Changing a minibinder against the ribonuclease P protein

The target is the protein component of ribonuclease P from Bacillales.

Target sequence: MKRTYRLRNRRDFASVFKYGKSTANRYFVLYVLNKREEGSVRIGISVSKKVAKRAVDRNRVKRLVKEVVRQWIGQLPDGVDLIIIARKAAVGLNYRQTEQQLVHVFKKARLDVRDSDAPKR

Starting binder, 71 residues: EDISDERLEDILDVIDDGLDNGDDEEELAELVFEIFDSRDQWYEFAEFAEDYDDPDLDRFLRAFMRLMDRQ

Structure prediction before any mutation:
Amino acid sequence: MKRTYRLRNRRDFASVFKYGKSTANRYFVLYVLNKREEGSVRIGISVSKKVAKRAVDRNRVKRLVKEVVRQWIGQLPDGVDLIIIARKAAVGLNYRQTEQQLVHVFKKARLDVRDSDAPKR
Amino acid sequence: EDISDERLEDILDVIDDGLDNGDDEEELAELVFEIFDSRDQWYEFAEFAEDYDDPDLDRFLRAFMRLMDRQ
Repeated sequence: MKRTYRLRNRRDFASVFKYGKSTANRYFVLYVLNKREEGSVRIGISVSKKVAKRAVDRNRVKRLVKEVVRQWIGQLPDGVDLIIIARKAAVGLNYRQTEQQLVHVFKKARLDVRDSDAPKR
Repeated sequence: EDISDERLEDILDVIDDGLDNGDDEEELAELVFEIFDSRDQWYEFAEFAEDYDDPDLDRFLRAFMRLMDRQ
């Protein structure tokens, strides 16, 4: 995922928690802040030690989430900041399962995305 | 205006991830000060965080408490 799509500033993370709306399923929590401004979408991804004690396991979950989101980033609206937080159940999912659960939680948050089987326009 | 446990846990998850990435503890504390508007809420966060069983969060929490006293 390109660095221009990364939510990096701690003040921006704080704004998402303070003013954003949360949606969750068993596998992921998604915070969404619609800033109603110009600008590309920005995404933060967190996997804590509570979710997986070994760094290799946390990094695998992060890589899978990043790769899934990379496929859809052009479908997401401009001016939106997102935080994706993995839950314990996300550990051990393969790519397809990760994508299915991210599609589900994004749709629940009213951010419709198509899975990798659908052509991107 | 009580802060939900789910929101506190989500914020702690982001802090824990930041510590794992080598982020500065004082900058992470500033995240909490920015999210919550009052000293009472900062104390509520600190009390919630004390139940986390993690040495890195314990060090963070000690730094957070010192910075909170200087706010």

Every structure and binding outcome here comes from computation, with no experimental measurement behind it.

The first candidate makes the change D10E. The binder's Asp10, in helix 1, hydrogen-bonds to target Tyr31 and rests against that ring and Ile85. The short version for D10E: likely worse binding than the reference, meaning the best design so far, here the starting one. Glu10 keeps those contacts and also reaches target Val29, so the contacts don't explain the decline. The longer side chain may fit less comfortably.

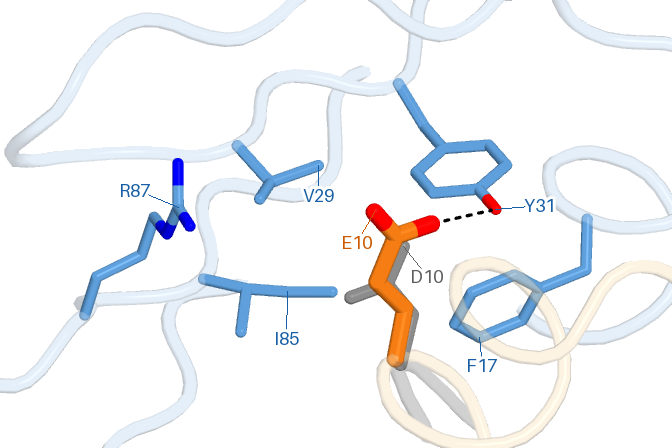
D10E near target Val29, Tyr31 and Ile85, with the old side chain gray, the new one orange and target residues blue. The close-ups each come from a single predicted structure, whose polar contacts are dashed; the description keeps to bonds found in a majority of the models.

Next comes R7K, also in helix 1, where the binder's Arg7 donates a hydrogen bond to the backbone of target Phe17. With the reference as the baseline, R7K raises predicted affinity and is carried forward. Lys7 keeps both the bond and the positive charge, leaving no clear reason for the gain.

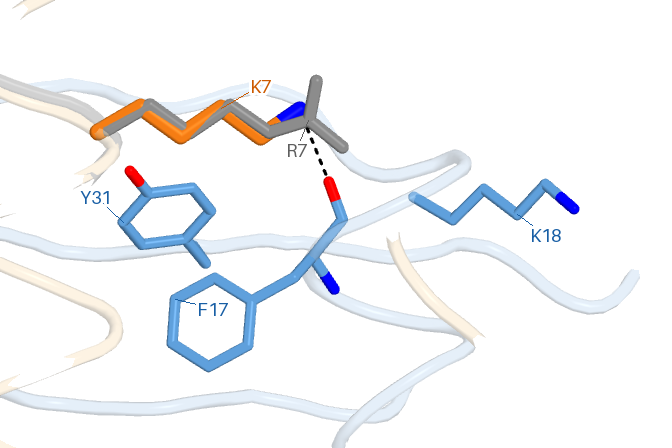
R7K beside target Phe17, Lys18 and Tyr31.

V14S replaces a helix 1 valine that nestles against target Phe13, Phe17 and Ile85. Computationally, this candidate binds less well than the reference. Ser14 touches only Phe17. A small polar side chain probably leaves this hydrophobic patch underfilled.

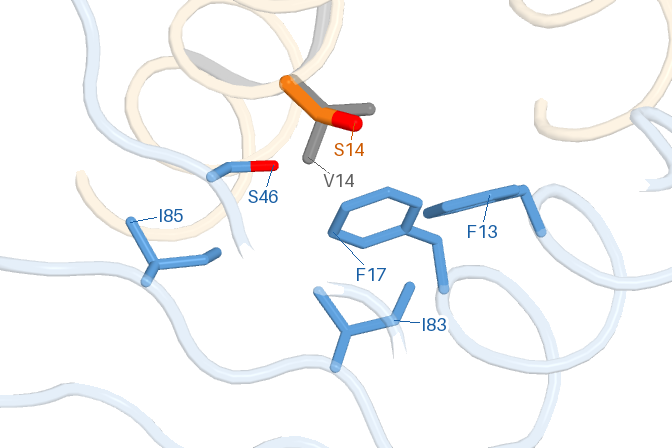
V14S among target Phe13, Phe17 and Ile85.

D54T changes a binder loop, where Asp54 forms a salt bridge with target Lys49. The binder bearing it is predicted to engage the target more tightly, and becomes the reference. Thr54 lies against target Lys49 and Lys50, while binder Pro55 meets Lys49 and Tyr52 hydrogen-bonds to target Ser48. Salt bridges from binder Asp13 and Asp56 disappear too, so a snugger loop seems to outweigh the lost charge pairs.

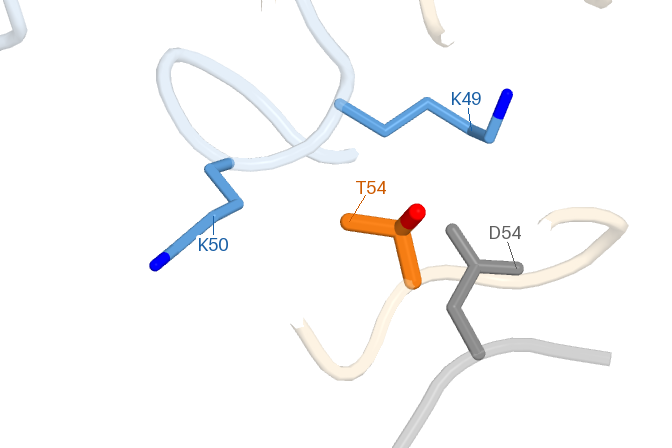
D54T next to target Lys49 and Lys50.

In helix 1, D13W replaces an aspartate that hydrogen-bonds to target Ser48 and touches Ile85. For this variant, computed affinity declines sharply. Trp13 contacts target Ser48, Lys50, Val51 and Ile85, but its own hydrogen bond is gone, as are the links from binder Glu9 to Lys50 and Tyr52 to Ser48. Other polar contacts form without making up the difference. The large indole ring may crowd the site.

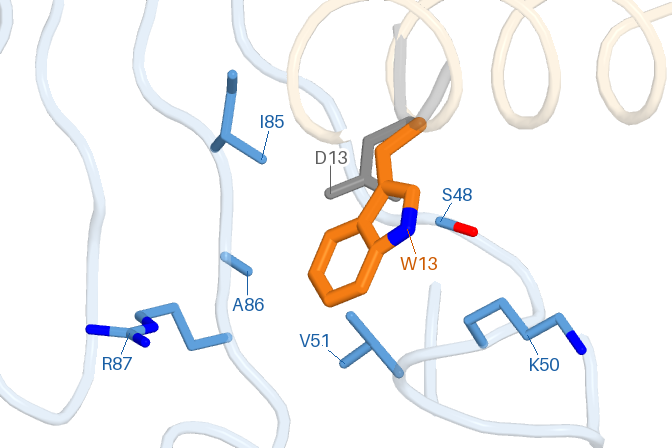
D13W with target Ser48, Lys50, Val51 and Ile85.

A turn along the helix is D16M. The binder's Asp16 sits against target Ser48 and Lys49, holding the lysine by a salt bridge and a hydrogen bond to its backbone. In short, D16M likely binds much worse. Met16 touches only target Lys50, and binder residues Tyr52, Thr54 and Pro55 each lose contact with part of that target loop. This lysine-rich spot seems to prefer an acidic partner.

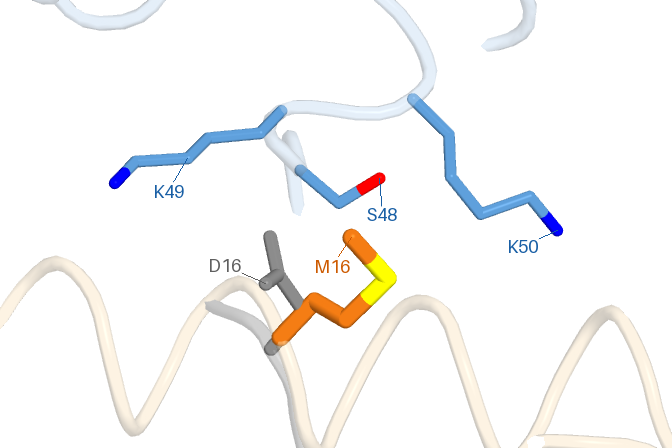
D16M facing target Ser48, Lys49 and Lys50.

The next candidate combines S4P, D16E and L31M. In the binder, loop residue Ser4 has no lasting target contact, Asp16 grips target Lys49, and Leu31 in helix 2 leans on target Phe13 and Ala14. Together they keep predicted affinity near baseline, and the reference stays. Pro4 remains off the interface, Glu16 retains only the Ser48 contact, and Met31 trades Phe13 for target Arg10. Keeping the charge at position 16 may help, though gains and losses could also be cancelling.

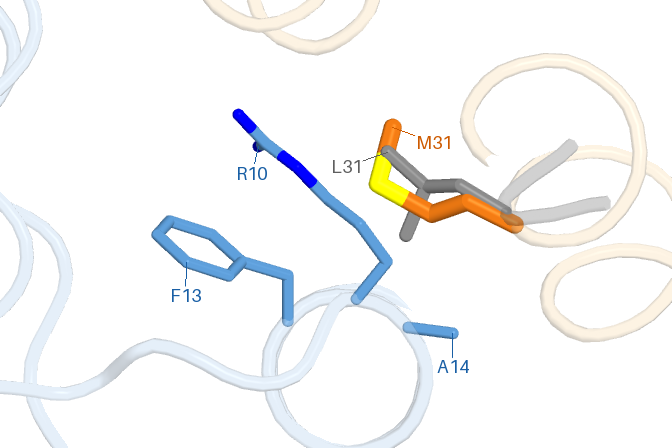
L31M with target Arg10, Phe13 and Ala14.

K7R, I11G and N21T all fall in helix 1. The binder's Lys7 bonds to the backbone of target Phe17, Ile11 rests on that same residue, and Asn21 just grazes target Lys62. In the computation this binder compares very unfavorably with the reference, and no reliable bound structure emerges. Glycine removes a hydrophobic side chain and tends to destabilize helices, and Arg7 undoes an earlier gain, but the blame cannot be apportioned.

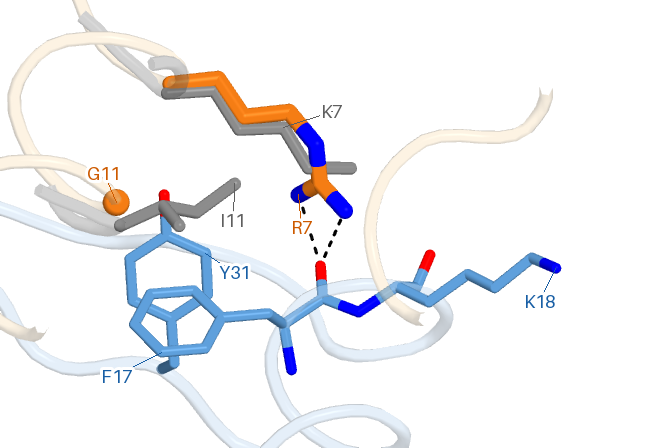
K7R and I11G near target Phe17, Lys18 and Tyr31.

Another candidate brings together D13L, G18R and L31M. The binder's Asp13 contacts target Ser48 and Ile85, Gly18 in helix 1 has no regular partner, and Leu31 meets target Phe13 and Ala14. This binder is expected to hold the target more tightly, and all three changes enter the reference.

Leu13 fits against target Ser48, Lys50 and Ile85. Arg18 hydrogen-bonds to the backbone of target Arg8 and lies along Phe13, while Met31 touches Arg10 and Ala14. Binder Asp16 and Asp17 gain hydrogen bonds to target Ser48 and Ser46, respectively, and Glu27 pairs with target Arg10, though Glu9, Tyr52 and Pro55 lose contacts. Broader coverage plausibly helps, but no change can be credited alone.

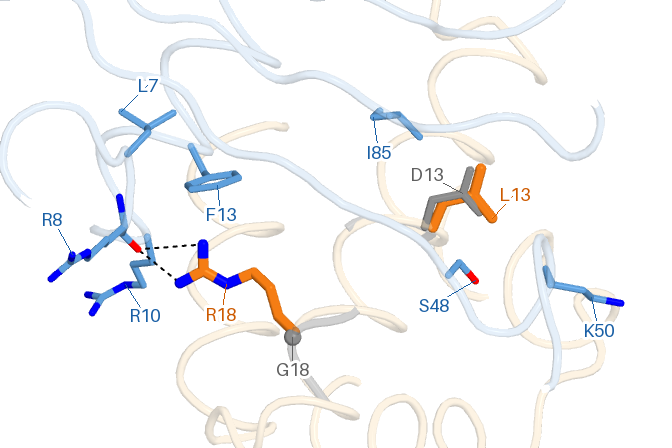
D13L and G18R with target Arg8, Phe13, Ser48, Lys50 and Ile85.

E34L removes a helix 2 glutamate that forms salt bridges with target Arg10 and Arg11. Predicted affinity holds steady, and the change is set aside. Leu34 settles against target Arg11 and Ala14, so nonpolar contact may be making up for the lost charge pairing.

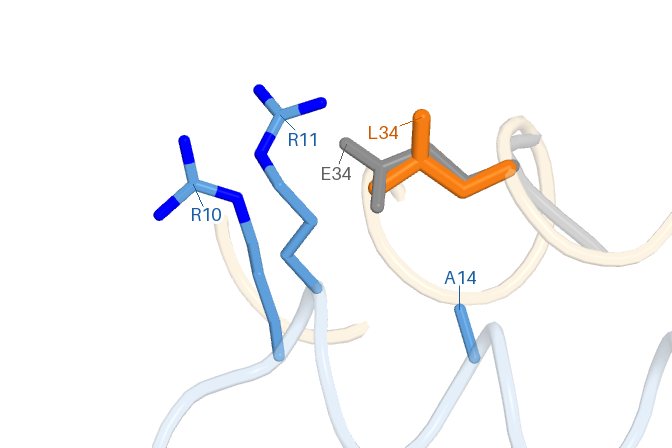
E34L beside target Arg10, Arg11 and Ala14.

D10A shortens the binder aspartate that bonds to target Tyr31 and touches Ile85. The short version: likely no change in binding, so Asp10 stays. Ala10 keeps only a nonpolar contact with Tyr31. The hydrogen bond apparently contributes little overall, and this position seems to accept shortening more readily than lengthening.

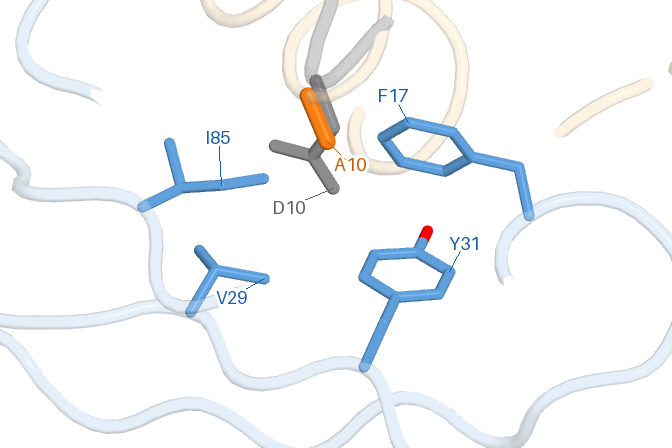
D10A near target Tyr31 and Ile85.

E30Q neutralizes a helix 2 glutamate lying against target Arg10. Relative to the reference, it leaves computed affinity about where it was and is not adopted. Gln30 makes the same contact, suggesting that the charge matters little here.

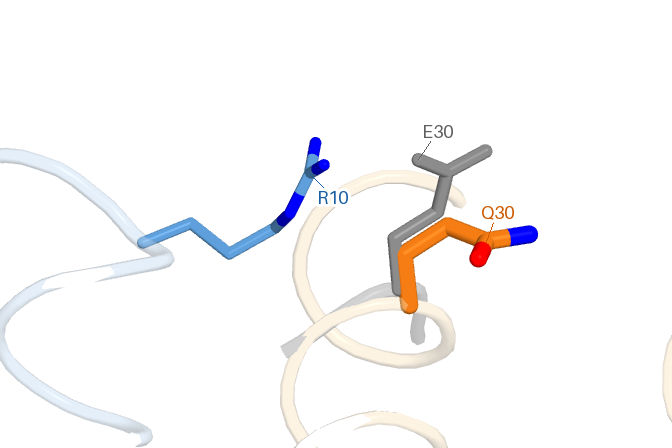
E30Q alongside target Arg10.

E30Q then appears with Y52D and F64L. The binder's Glu30 touches target Arg10, loop residue Tyr52 rests against target Lys50, and Phe64 in helix 4 makes no consistent target contact. Computationally, this candidate binds comparably to the reference, which remains in place. Gln30 keeps its contact and Leu64 stays clear of the target. Binder Asp52 and Glu9 both form salt bridges with Lys50, perhaps offsetting the loss of the ring.

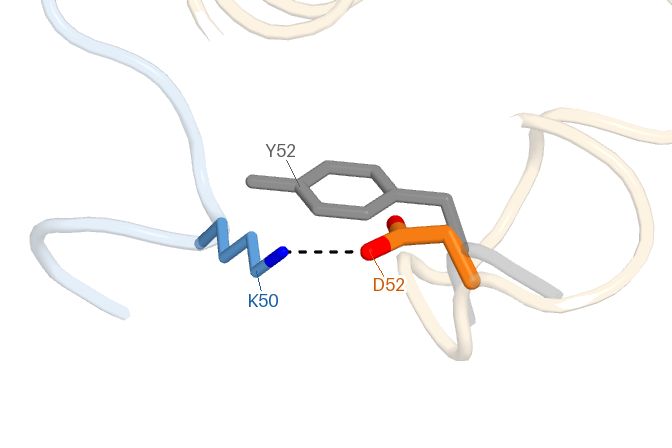
Y52D next to target Lys50.

V14A trims the binder valine that meets target Phe13, Phe17 and Ile85. The resulting binder is predicted to engage the target less tightly. Ala14 retains only Phe17, and binder Asp17 loses its hydrogen bond to target Ser46. Since nonpolar alanine falls short just as serine does, missing volume is the likely common cause.

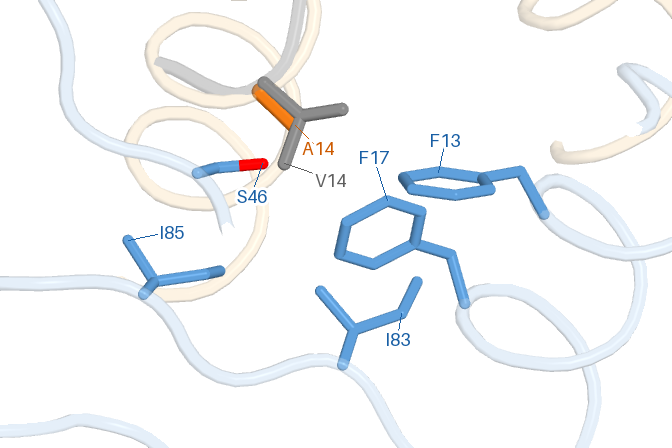
V14A among target Phe13, Phe17, Ser46 and Ile85.

L13F puts a ring where the binder's Leu13 touches target Ser48, Lys50 and Ile85. For this variant, modelled affinity is essentially unchanged, and leucine stays. The new phenylalanine keeps those contacts and adds target Val51. The site seems to have room for a phenyl ring without rewarding it, whereas the larger tryptophan, tried on an earlier reference, may have been too much.

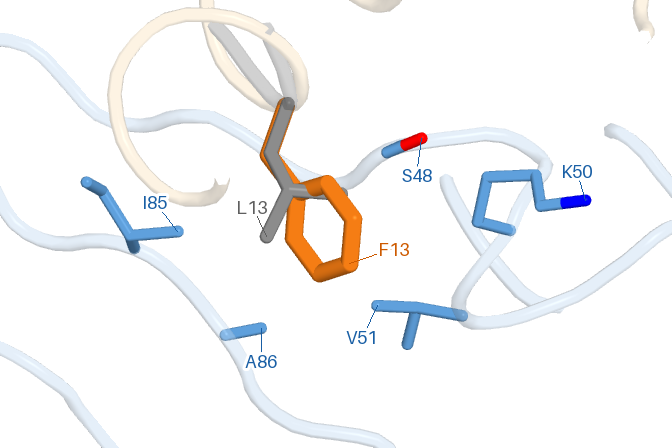
L13F with target Ser48, Lys50, Val51 and Ile85.

D10K, E34D and D56E alter three acidic binder residues. Asp10 bonds to target Tyr31, Glu34 pairs with target Arg10 and Arg11, and Asp56 in helix 4 pairs with target Lys49. In brief, binding is likely far worse, and the model cannot place this binder with confidence. Lys10 adds length and positive charge facing a basic target, which could be costly, but the other two changes may contribute.

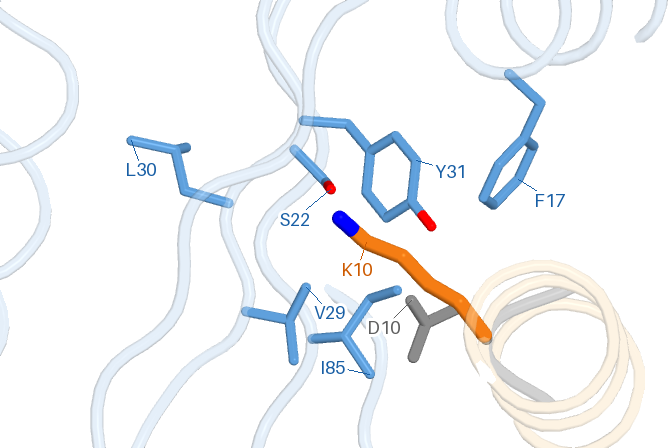
D10K near target Phe17, Val29, Tyr31 and Ile85, with the variant overlaid on the earlier design's pose.

Y52D by itself replaces the binder loop tyrosine resting against target Lys50. It keeps predicted affinity at baseline and is not carried forward. Binder Asp52 and Glu9 pair with Lys50, while Asp20 and Asp56 lose their salt bridges to target Lys49. The charge pairing appears to shift between lysines with no net benefit.

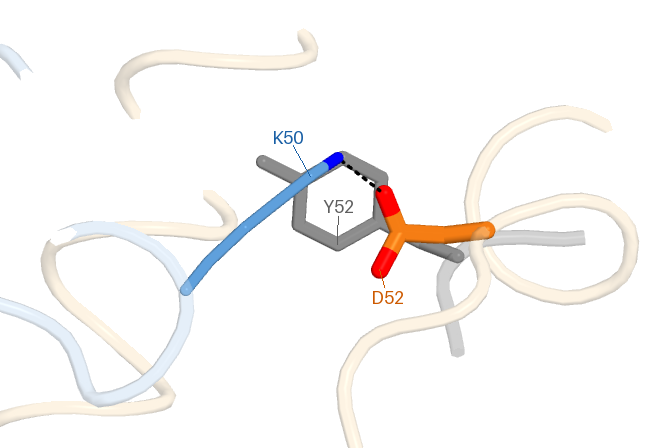
Y52D facing target Lys50.

V14I, E30I and I35M span helices 1 and 2. The binder's Val14 meets target Phe13, Phe17 and Ile85, Glu30 touches target Arg10, and Ile35 sits against target Ala14 and Phe17. In the computation, this candidate binds far less well than the reference. Each new side chain keeps its predecessor's partners, and only the contact between binder Arg18 and target Phe13 is lost. That hardly explains so large a drop; crowding is possible, but no single change is isolated.

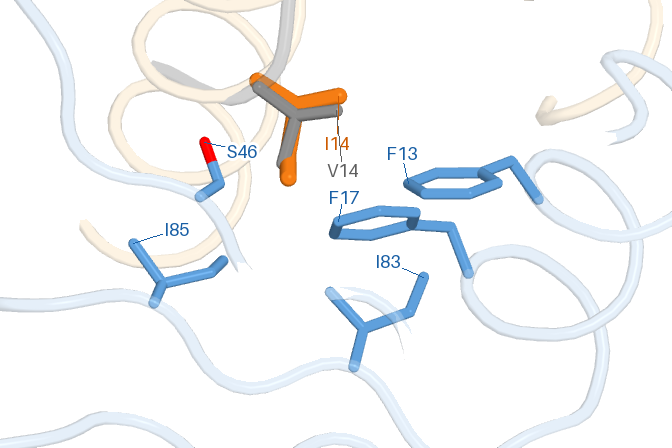
V14I among target Phe13, Phe17 and Ile85.

The best design overall carries R7K, D13L, G18R, L31M and D54T. It is predicted to bind far better than the starting binder, with a confidently modelled interface.

Final binder: EDISDEKLEDILLVIDDRLDNGDDEEELAEMVFEIFDSRDQWYEFAEFAEDYDTPDLDRFLRAFMRLMDRQ

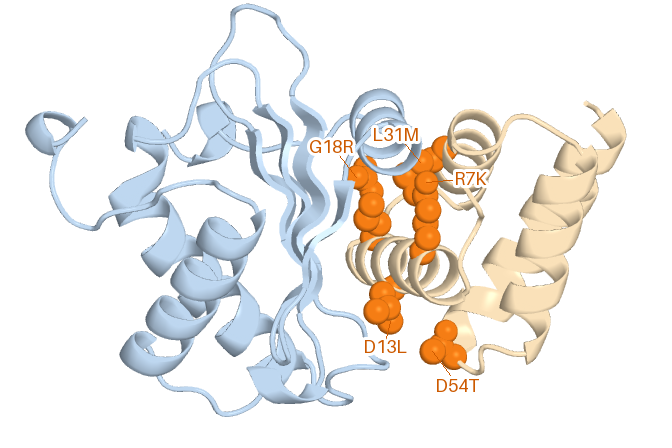
The whole final complex, with the target pale blue, the binder pale orange and side chains that differ from the start as orange spheres.

Against this target, the predictions favor a binder whose first helix covers the hydrophobic patch of target Phe13, Phe17 and Ile85. That means valine at binder position 14, flanked by Ile11 and a leucine or phenylalanine at 13, with Met31 and Ile35 covering target Ala14 from helix 2. At the edges, the favored design uses Lys7 and Arg18 to hydrogen-bond to the target backbone, and Thr54 to lie against target Lys50.

The predictions also favor acidic side chains around the target's basic residues, most clearly Asp16 at target Lys49, accompanied by Asp17 at Lys62 and Asp20 at Arg58. Binder positions 30, 34 and 52 are more forgiving, and position 10 accepts aspartate or alanine. The choices to avoid are serine or alanine at 14, tryptophan at 13, methionine at 16 and glutamate at 10. Lysine at 10, glycine at 11 and isoleucine at 14 also deserve caution, though each fares poorly only as part of a combination and is untested alone.